Engineer: The target is a Nocardia protein of the nitroreductase/quinone reductase family. Its site combines a helix with nearby loops and strands, and the binder is an antibody Fv, numbered sequentially along each chain.

Target: MVIITTTGAKSGRAITNPLVYLPDGDRIVLIASNGGADKHPAWYFNLLADPELTLEVGSETYRGKAELVADPERTALYDRMVERLPGFAEYRDKTSREIPVFAVYRTS

Starting design: VH: QVQLVQSGAEVKKPGASVKVSCKASGYTSIYAFMNWVRQAPGQGLEWMGEIFIYDATTYYDEKFQGRVTMTRDTSISTAYMELSRLRSDDTAVYYCARHRRYGGILELYWGQGTTVTVSS VL: DIQMTQSPSFLSASVGDRVTITCRASQSIGELLAWYQQKPEKAPKRLIYKADTLDSGVPSRFSGSGSGTEFTLTISSLQPEDFATYYCQQYYGTVETFGQGTKLEIK

Backbone model:
Amino acid sequence: MVIITTTGAKSGRAITNPLVYLPDGDRIVLIASNGGADKHPAWYFNLLADPELTLEVGSETYRGKAELVADPERTALYDRMVERLPGFAEYRDKTSREIPVFAVYRTS
Amino acid sequence: QVQLVQSGAEVKKPGASVKVSCKASGYTSIYAFMNWVRQAPGQGLEWMGEIFIYDATTYYDEKFQGRVTMTRDTSISTAYMELSRLRSDDTAVYYCARHRRYGGILELYWGQGTTVTVSS
Amino acid sequence: DIQMTQSPSFLSASVGDRVTITCRASQSIGELLAWYQQKPEKAPKRLIYKADTLDSGVPSRFSGSGSGTEFTLTISSLQPEDFATYYCQQYYGTVETFGQGTKLEIK
């Protein structure tokens, strides 16, 4: 689990979300599944408006920068998350929206 | 500096549709919401909905669901609001409004308004 | 939808008066409230966001306070240019509703 802190796209305030993540070498992957809901989570809009965020993983807190992942890599990363947490297949099946995927790179 | 310039006034008959445009000029990010707000003569402000410019995700007030469609064309920096099955109580000034984040400051810009008159 | 109720709907006051306008939300909205001023035939102008943060160029006689469900706009010493209609707006919910407005007129 990671705790991310993003800047609200409309409010400009710090917004904190606990998320599951996919480790991927020097980066981590965040999936905007929103539990399979038909609307994107607020942090999707926040990260597009301001890609800089704070991450808390275990006892470590650091700054990162998010990048939206394009297909075919988006699908491949999603499939890797499904291998780790099969419930993500159900989220994908519950909605017609294309579920966004971010890669987050450490900046501090 | 951001400017929002809206299309001109419209006169419509009941049952018709209207499509209002809102063109942004100056430096703008496509990772922002464009809001639509209307005001009937002598009445207060009424939020209609918003569109995220990047991916066209929309949220509408329930009152307008089924009659309003918000779109955009990023190649010309223009957002649109279309209202169908017009009736006389849709007579109003329609505004677009957009947030801009600059240097940690959350700025808000409004269009000049578009008067839509619905009469038989 | 989150309902926003302003009080009073109409206010008559003199230059130099301290004026208070109240806005009540039907559920908690945290601090995600804005105040707008609108003069006839003009687009609204945002005065305050995040309940208490003045927008750029807004005179210091304007102030906002509150959180949760109750919010207040105060004008500490009313000036001739302040006669207008004032609206609150919540932007906590997906639907960002306005209050019904408060018309401030010169006595």

Analyst: All the structures and outcomes are computed rather than measured, with each effect reflecting how a structure predictor rates the interface.

Engineer: We begin with heavy-chain T57->H, where the threonine rests against target F45. What happens?

Analyst: Predicted affinity is lower, so the starting design stays the parent, the one we edit next. The variant has no reliable pose, leaving the cause open.

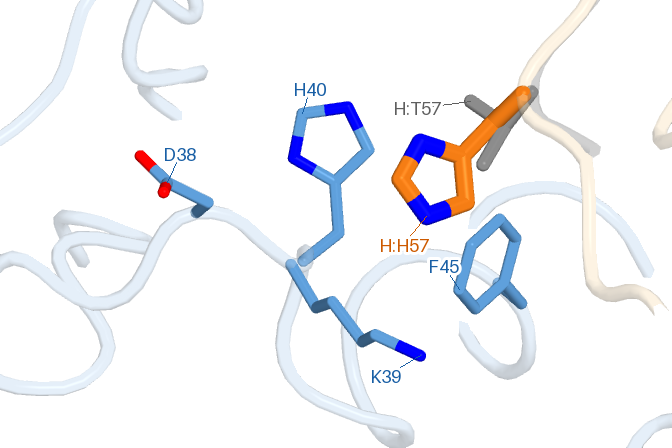
Heavy-chain T57->H near target K39, H40 and F45, with the old side chain gray, the new one orange and target residues blue. The close-ups each come from a single predicted structure, whose polar contacts are dashed; some don't hold up in repeat predictions, and the text doesn't count them.

Engineer: Next come heavy-chain Y54->F and light-chain E96->T. The tyrosine lies against target L48 and L68, and the glutamate forms a salt bridge with target K10.

Analyst: The pair lowers predicted affinity, and its placement is uncertain. Threonine cannot balance the lysine's charge, a plausible cost, but this round doesn't separate the edits.

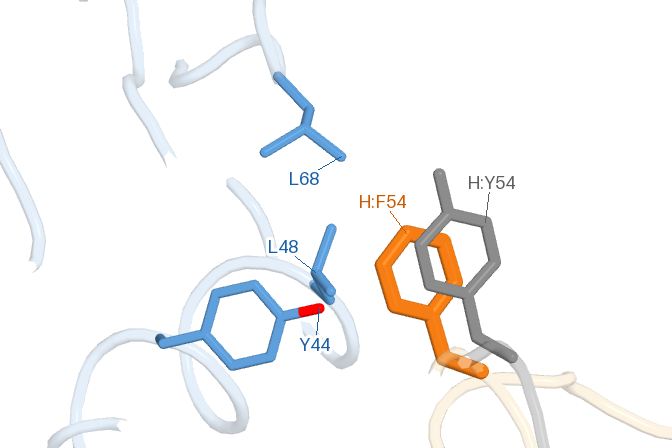
Heavy-chain Y54->F, overlaid on the parent's pose, beside target Y44, L48 and L68.

Engineer: What about heavy-chain F52->G? That ring contacts target F45 and L48.

Analyst: Predicted affinity drops. No dependable pose emerges, but glycine has no side chain, so it probably uncovers those hydrophobic helix residues and may loosen the antibody's loop.

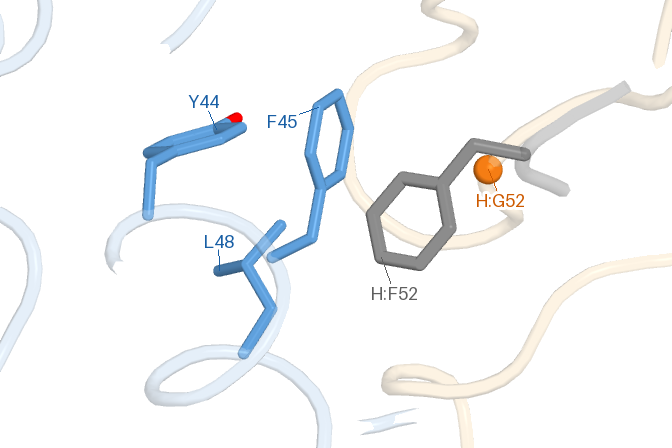
Heavy-chain F52->G with target Y44, F45 and L48.

Engineer: This round pairs heavy-chain Y31->G, at a contact with target L48, and light-chain E96->R, at the salt bridge to target K10.

Analyst: The result is lower predicted affinity, with no trustworthy geometry. Arginine could repel the lysine, and glycine gives up a ring against the leucine. Either might be responsible.

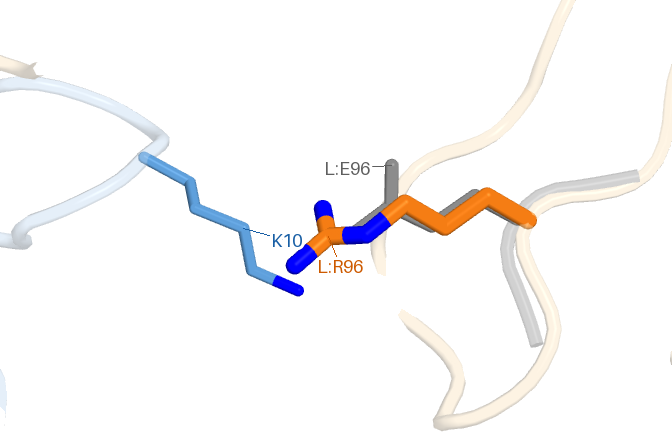
Light-chain E96->R, overlaid on the parent's pose, next to target K10.

Engineer: And heavy-chain Y31->L with heavy-chain R101->T? The tyrosine meets target L48, while the arginine hydrogen-bonds to the backbone of target G8 and A9.

Analyst: This variant also has lower predicted affinity. Its contacts are unresolved, though one or both shorter side chains may fail to reach their partners.

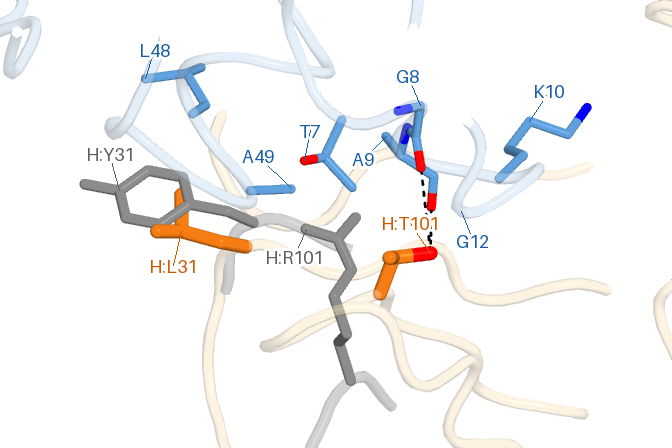
Heavy-chain Y31->L and R101->T with target G8, A9 and L48.

Engineer: Now heavy-chain Y54->V alone, replacing the ring against target L48 and L68.

Analyst: Predicted affinity falls below the parent's. There is no firm pose to inspect, but valine, although hydrophobic, may be too short to span the leucines.

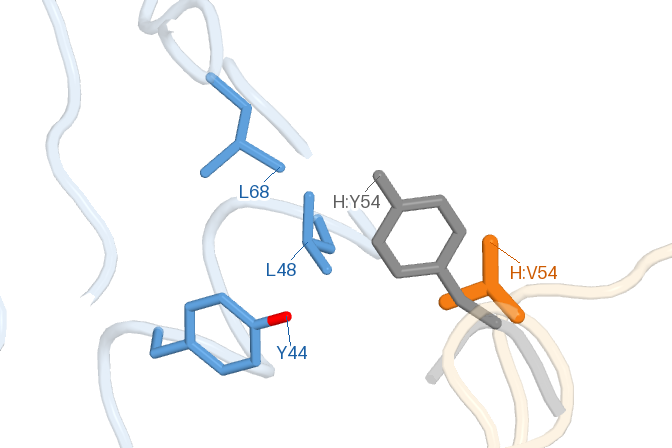
Heavy-chain Y54->V beside target Y44, L48 and L68.

Engineer: Then heavy-chain Y54->D, at those same leucines, plus heavy-chain D55->L. The original aspartate hydrogen-bonds to target H40 and Y44 and leans on the latter.

Analyst: Together they give lower predicted affinity and no settled pose. Both look chemically mismatched, with a charge facing hydrocarbon and a leucine unable to make the aspartate's hydrogen bonds.

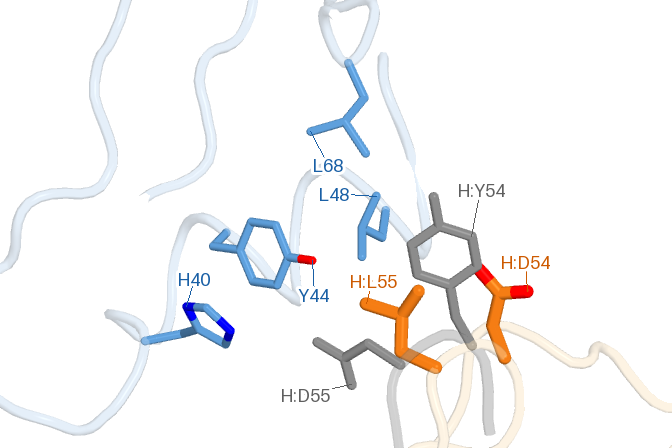
Heavy-chain Y54->D and D55->L with target H40, Y44, L48 and L68.

Engineer: How does heavy-chain Y54->F fare by itself, at the contact with target L48 and L68?

Analyst: Predicted affinity is higher, and this becomes the parent. Phenylalanine keeps both leucine contacts, suggesting that the patch suits a large ring without a polar hydroxyl. It also points to light-chain E96->T as the liability in the earlier pairing.

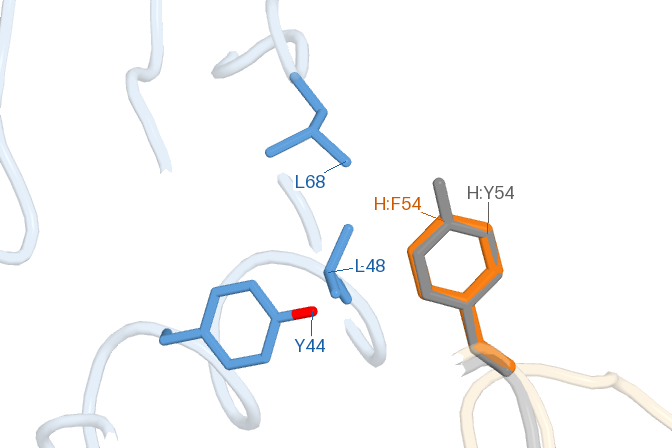
Heavy-chain Y54->F beside target Y44, L48 and L68.

Engineer: From that parent, take heavy-chain F54->V and light-chain Y91->L. The phenylalanine covers the target leucines, and the tyrosine sits against target S11.

Analyst: Predicted affinity is far lower, and the complex can't be placed with confidence. Valine was already unfavorable here, so losing the phenylalanine probably contributes. The light-chain edit's share is unknown.

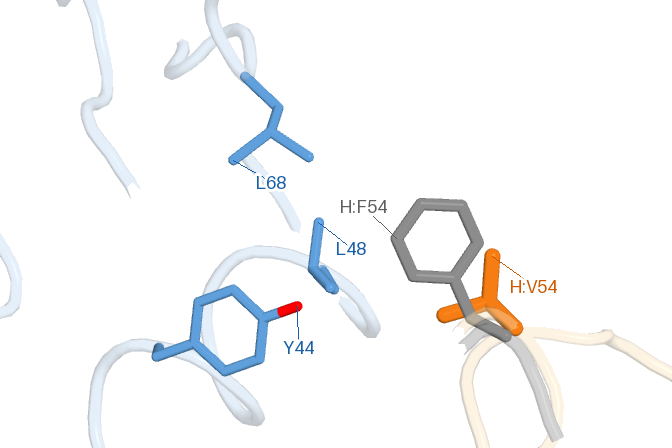
Heavy-chain F54->V near target Y44, L48 and L68.

Engineer: Next are light-chain L32->D and G93->S. The leucine only grazes target S11 and R13, and the glycine has no consistent contact.

Analyst: These raise predicted affinity, and both carry forward. The aspartate forms a salt bridge with target R13, while the serine just brushes target K10. Charge pairing seems the likelier reason, though neither edit is tested alone.

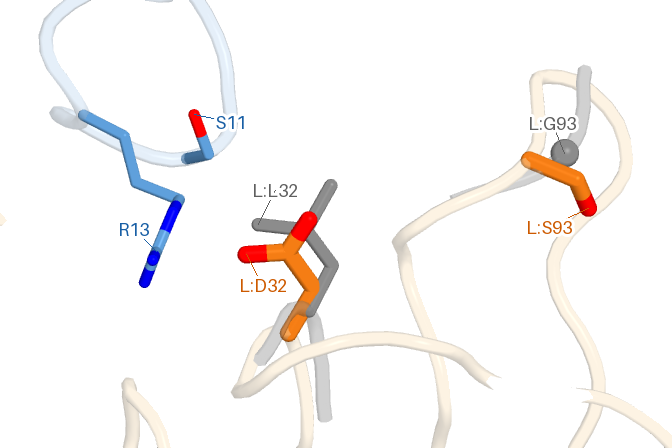
Light-chain L32->D and G93->S with target S11 and R13.

Engineer: What of heavy-chain F33->L with heavy-chain F52->R? The first ring touches target K10 and F45, the second target F45 and L48.

Analyst: Predicted affinity falls sharply, with no credible pose. The edits presumably disrupt the aromatic cluster around target F45, shrinking one side chain and putting a charge on the other.

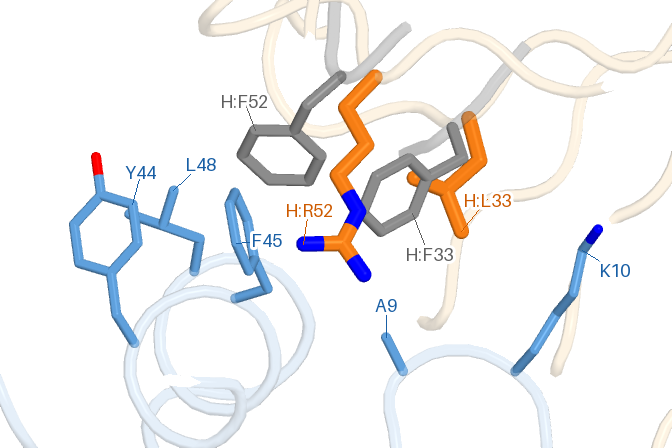
Heavy-chain F33->L and F52->R with target K10, F45 and L48.

Engineer: Now heavy-chain T57->I and light-chain E31->D. The threonine contacts target F45, and the glutamate has a salt bridge to target R13.

Analyst: That combination is lower in predicted affinity. Isoleucine lies against target H40 instead, and aspartate scarcely reaches target R13. The shifted packing or the shorter acid could account for it.

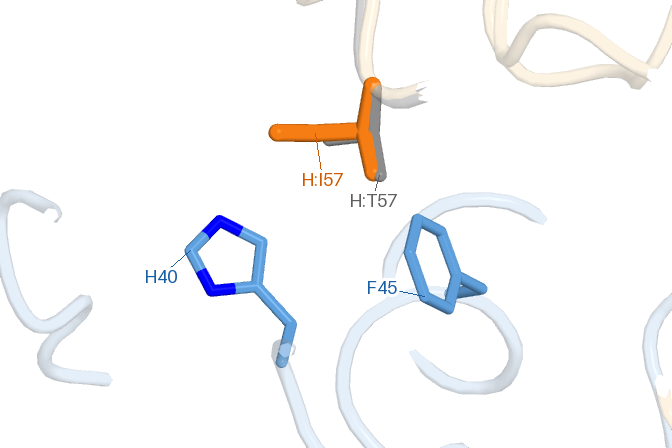
Heavy-chain T57->I near target H40 and F45.

Engineer: The next round has heavy-chain R101->H and light-chain T94->I. In this parent, the arginine touches target T7 and forms a salt bridge with target D50, while the threonine skims target K10.

Analyst: Predicted affinity is about the same, so the parent stays. Histidine keeps the target T7 contact without the salt bridge, and isoleucine still skims the lysine. Elsewhere, the heavy-chain T58 backbone gains a hydrogen bond to target K39, and light-chain E31 loses its bridge to target R13. These shifts may offset each other.

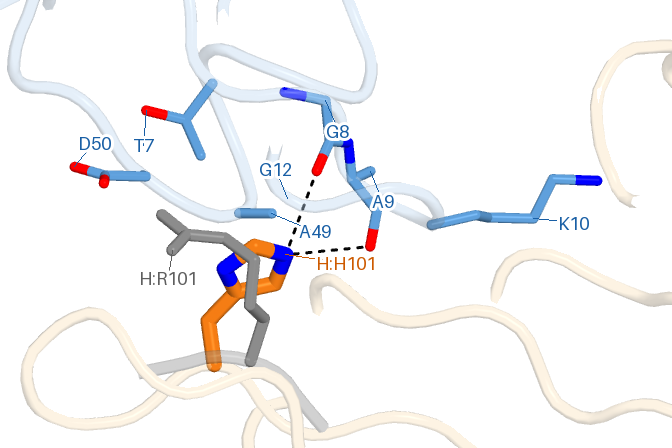
Heavy-chain R101->H with target T7, G8, A9 and D50.

Engineer: And heavy-chain F33->R alone, where the ring meets target K10 and F45?

Analyst: It gives much lower predicted affinity. Without a reliable pose the reason is an inference, but arginine would remove aromatic packing and bring a positive charge beside the lysine.

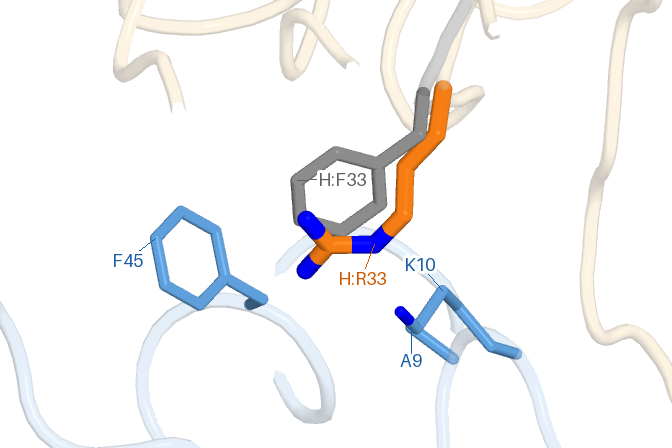
Heavy-chain F33->R, overlaid on the parent's pose, near target A9, K10 and F45.

Engineer: What does heavy-chain T57->Y do at the threonine's contact with target F45?

Analyst: It leaves predicted affinity essentially unchanged and isn't kept. Tyrosine retains that contact and reaches target K39 and H40 too, so extra contact needn't help. Since a large ring fits, bulk alone seems unlikely to explain the histidine result here.

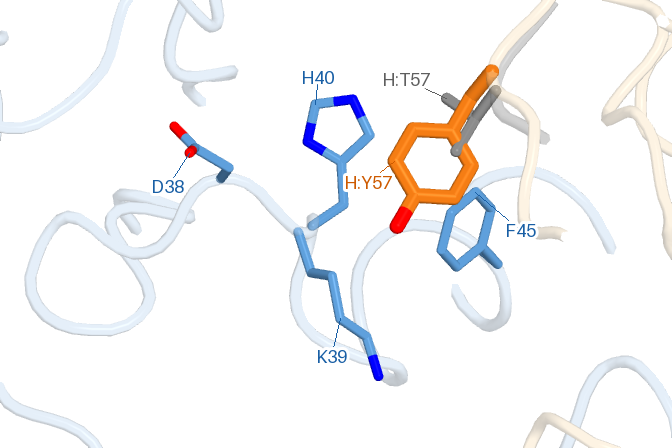
Heavy-chain T57->Y beside target K39, H40 and F45.

Engineer: Consider light-chain G30->I. The glycine makes no lasting contact with the target.

Analyst: Predicted affinity rises, making this the parent. Isoleucine only brushes target R13. Light-chain Y91 gains contact with target K10, while heavy-chain R101 leaves target T7 and light-chain E31 loses its bridge to target R13. These contacts don't clearly explain the gain, though replacing glycine might steady the loop.

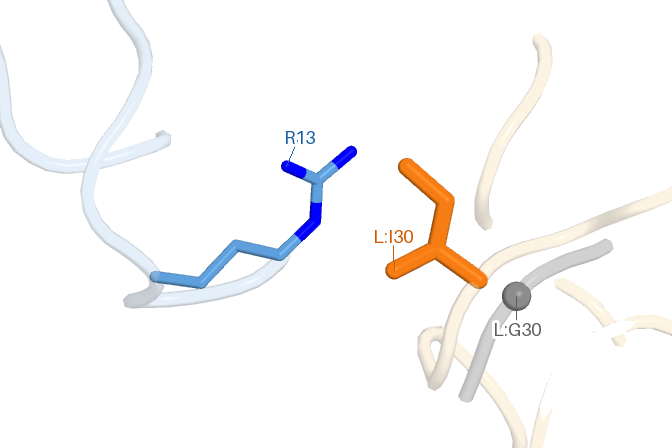
Light-chain G30->I near target R13.

Engineer: How about heavy-chain F33->I, at the ring touching target K10 and F45?

Analyst: Predicted affinity ends up far lower. Isoleucine still meets target K10 but misses target F45, and heavy-chain F52 loses contact with target L48. The flat ring probably supports its neighbor's packing as well as its own.

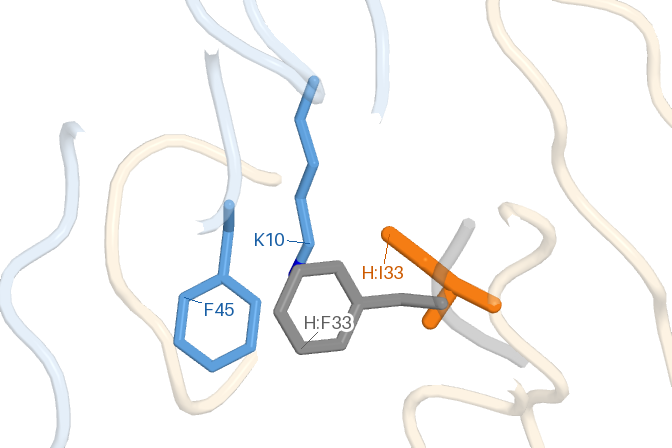
Heavy-chain F33->I with target K10 and F45.

Engineer: Which design ranks highest overall?

Analyst: The one carrying heavy-chain Y54->F and light-chain G30->I, L32->D and G93->S. Its predicted affinity is far higher than the starting design's, with moderate confidence in the modelled interface.

Final design: VH: QVQLVQSGAEVKKPGASVKVSCKASGYTSIYAFMNWVRQAPGQGLEWMGEIFIFDATTYYDEKFQGRVTMTRDTSISTAYMELSRLRSDDTAVYYCARHRRYGGILELYWGQGTTVTVSS VL: DIQMTQSPSFLSASVGDRVTITCRASQSIIEDLAWYQQKPEKAPKRLIYKADTLDSGVPSRFSGSGSGTEFTLTISSLQPEDFATYYCQQYYSTVETFGQGTKLEIK

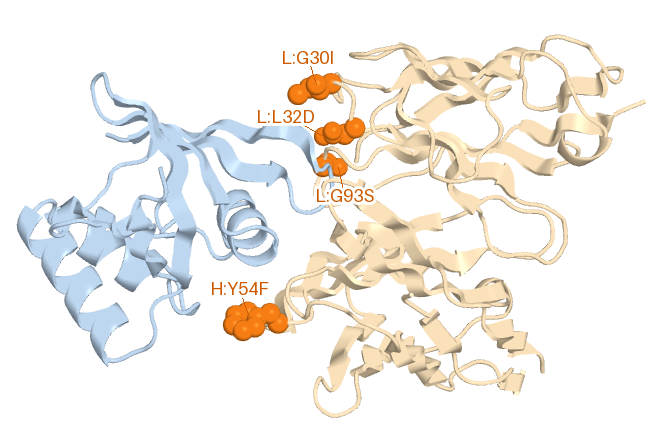
The whole final complex, with the target pale blue, the binder pale orange and side chains that differ from the start as orange spheres.

Engineer: So what does this target want from a binder?

Analyst: The predictions favor aromatic rings over target F45, L48 and L68, supplied by heavy-chain F33, F52 and F54. They also appear to favor acids facing the target's basic residues: light-chain D32 at target R13, and light-chain E96 at target K10, which the unedited heavy-chain E50 also bridges.

Around that core, heavy-chain D55 hydrogen-bonds to target H40 and Y44, while heavy-chain Y31 and light-chain Y91 add ring contacts, though these were only changed in paired edits. Isoleucine is preferred to glycine at light-chain position 30, and heavy-chain position 57 accepts threonine or tyrosine better than histidine. The predictions argue against swapping the core rings for smaller or charged side chains, and probably against removing or reversing the negative charge beside target K10.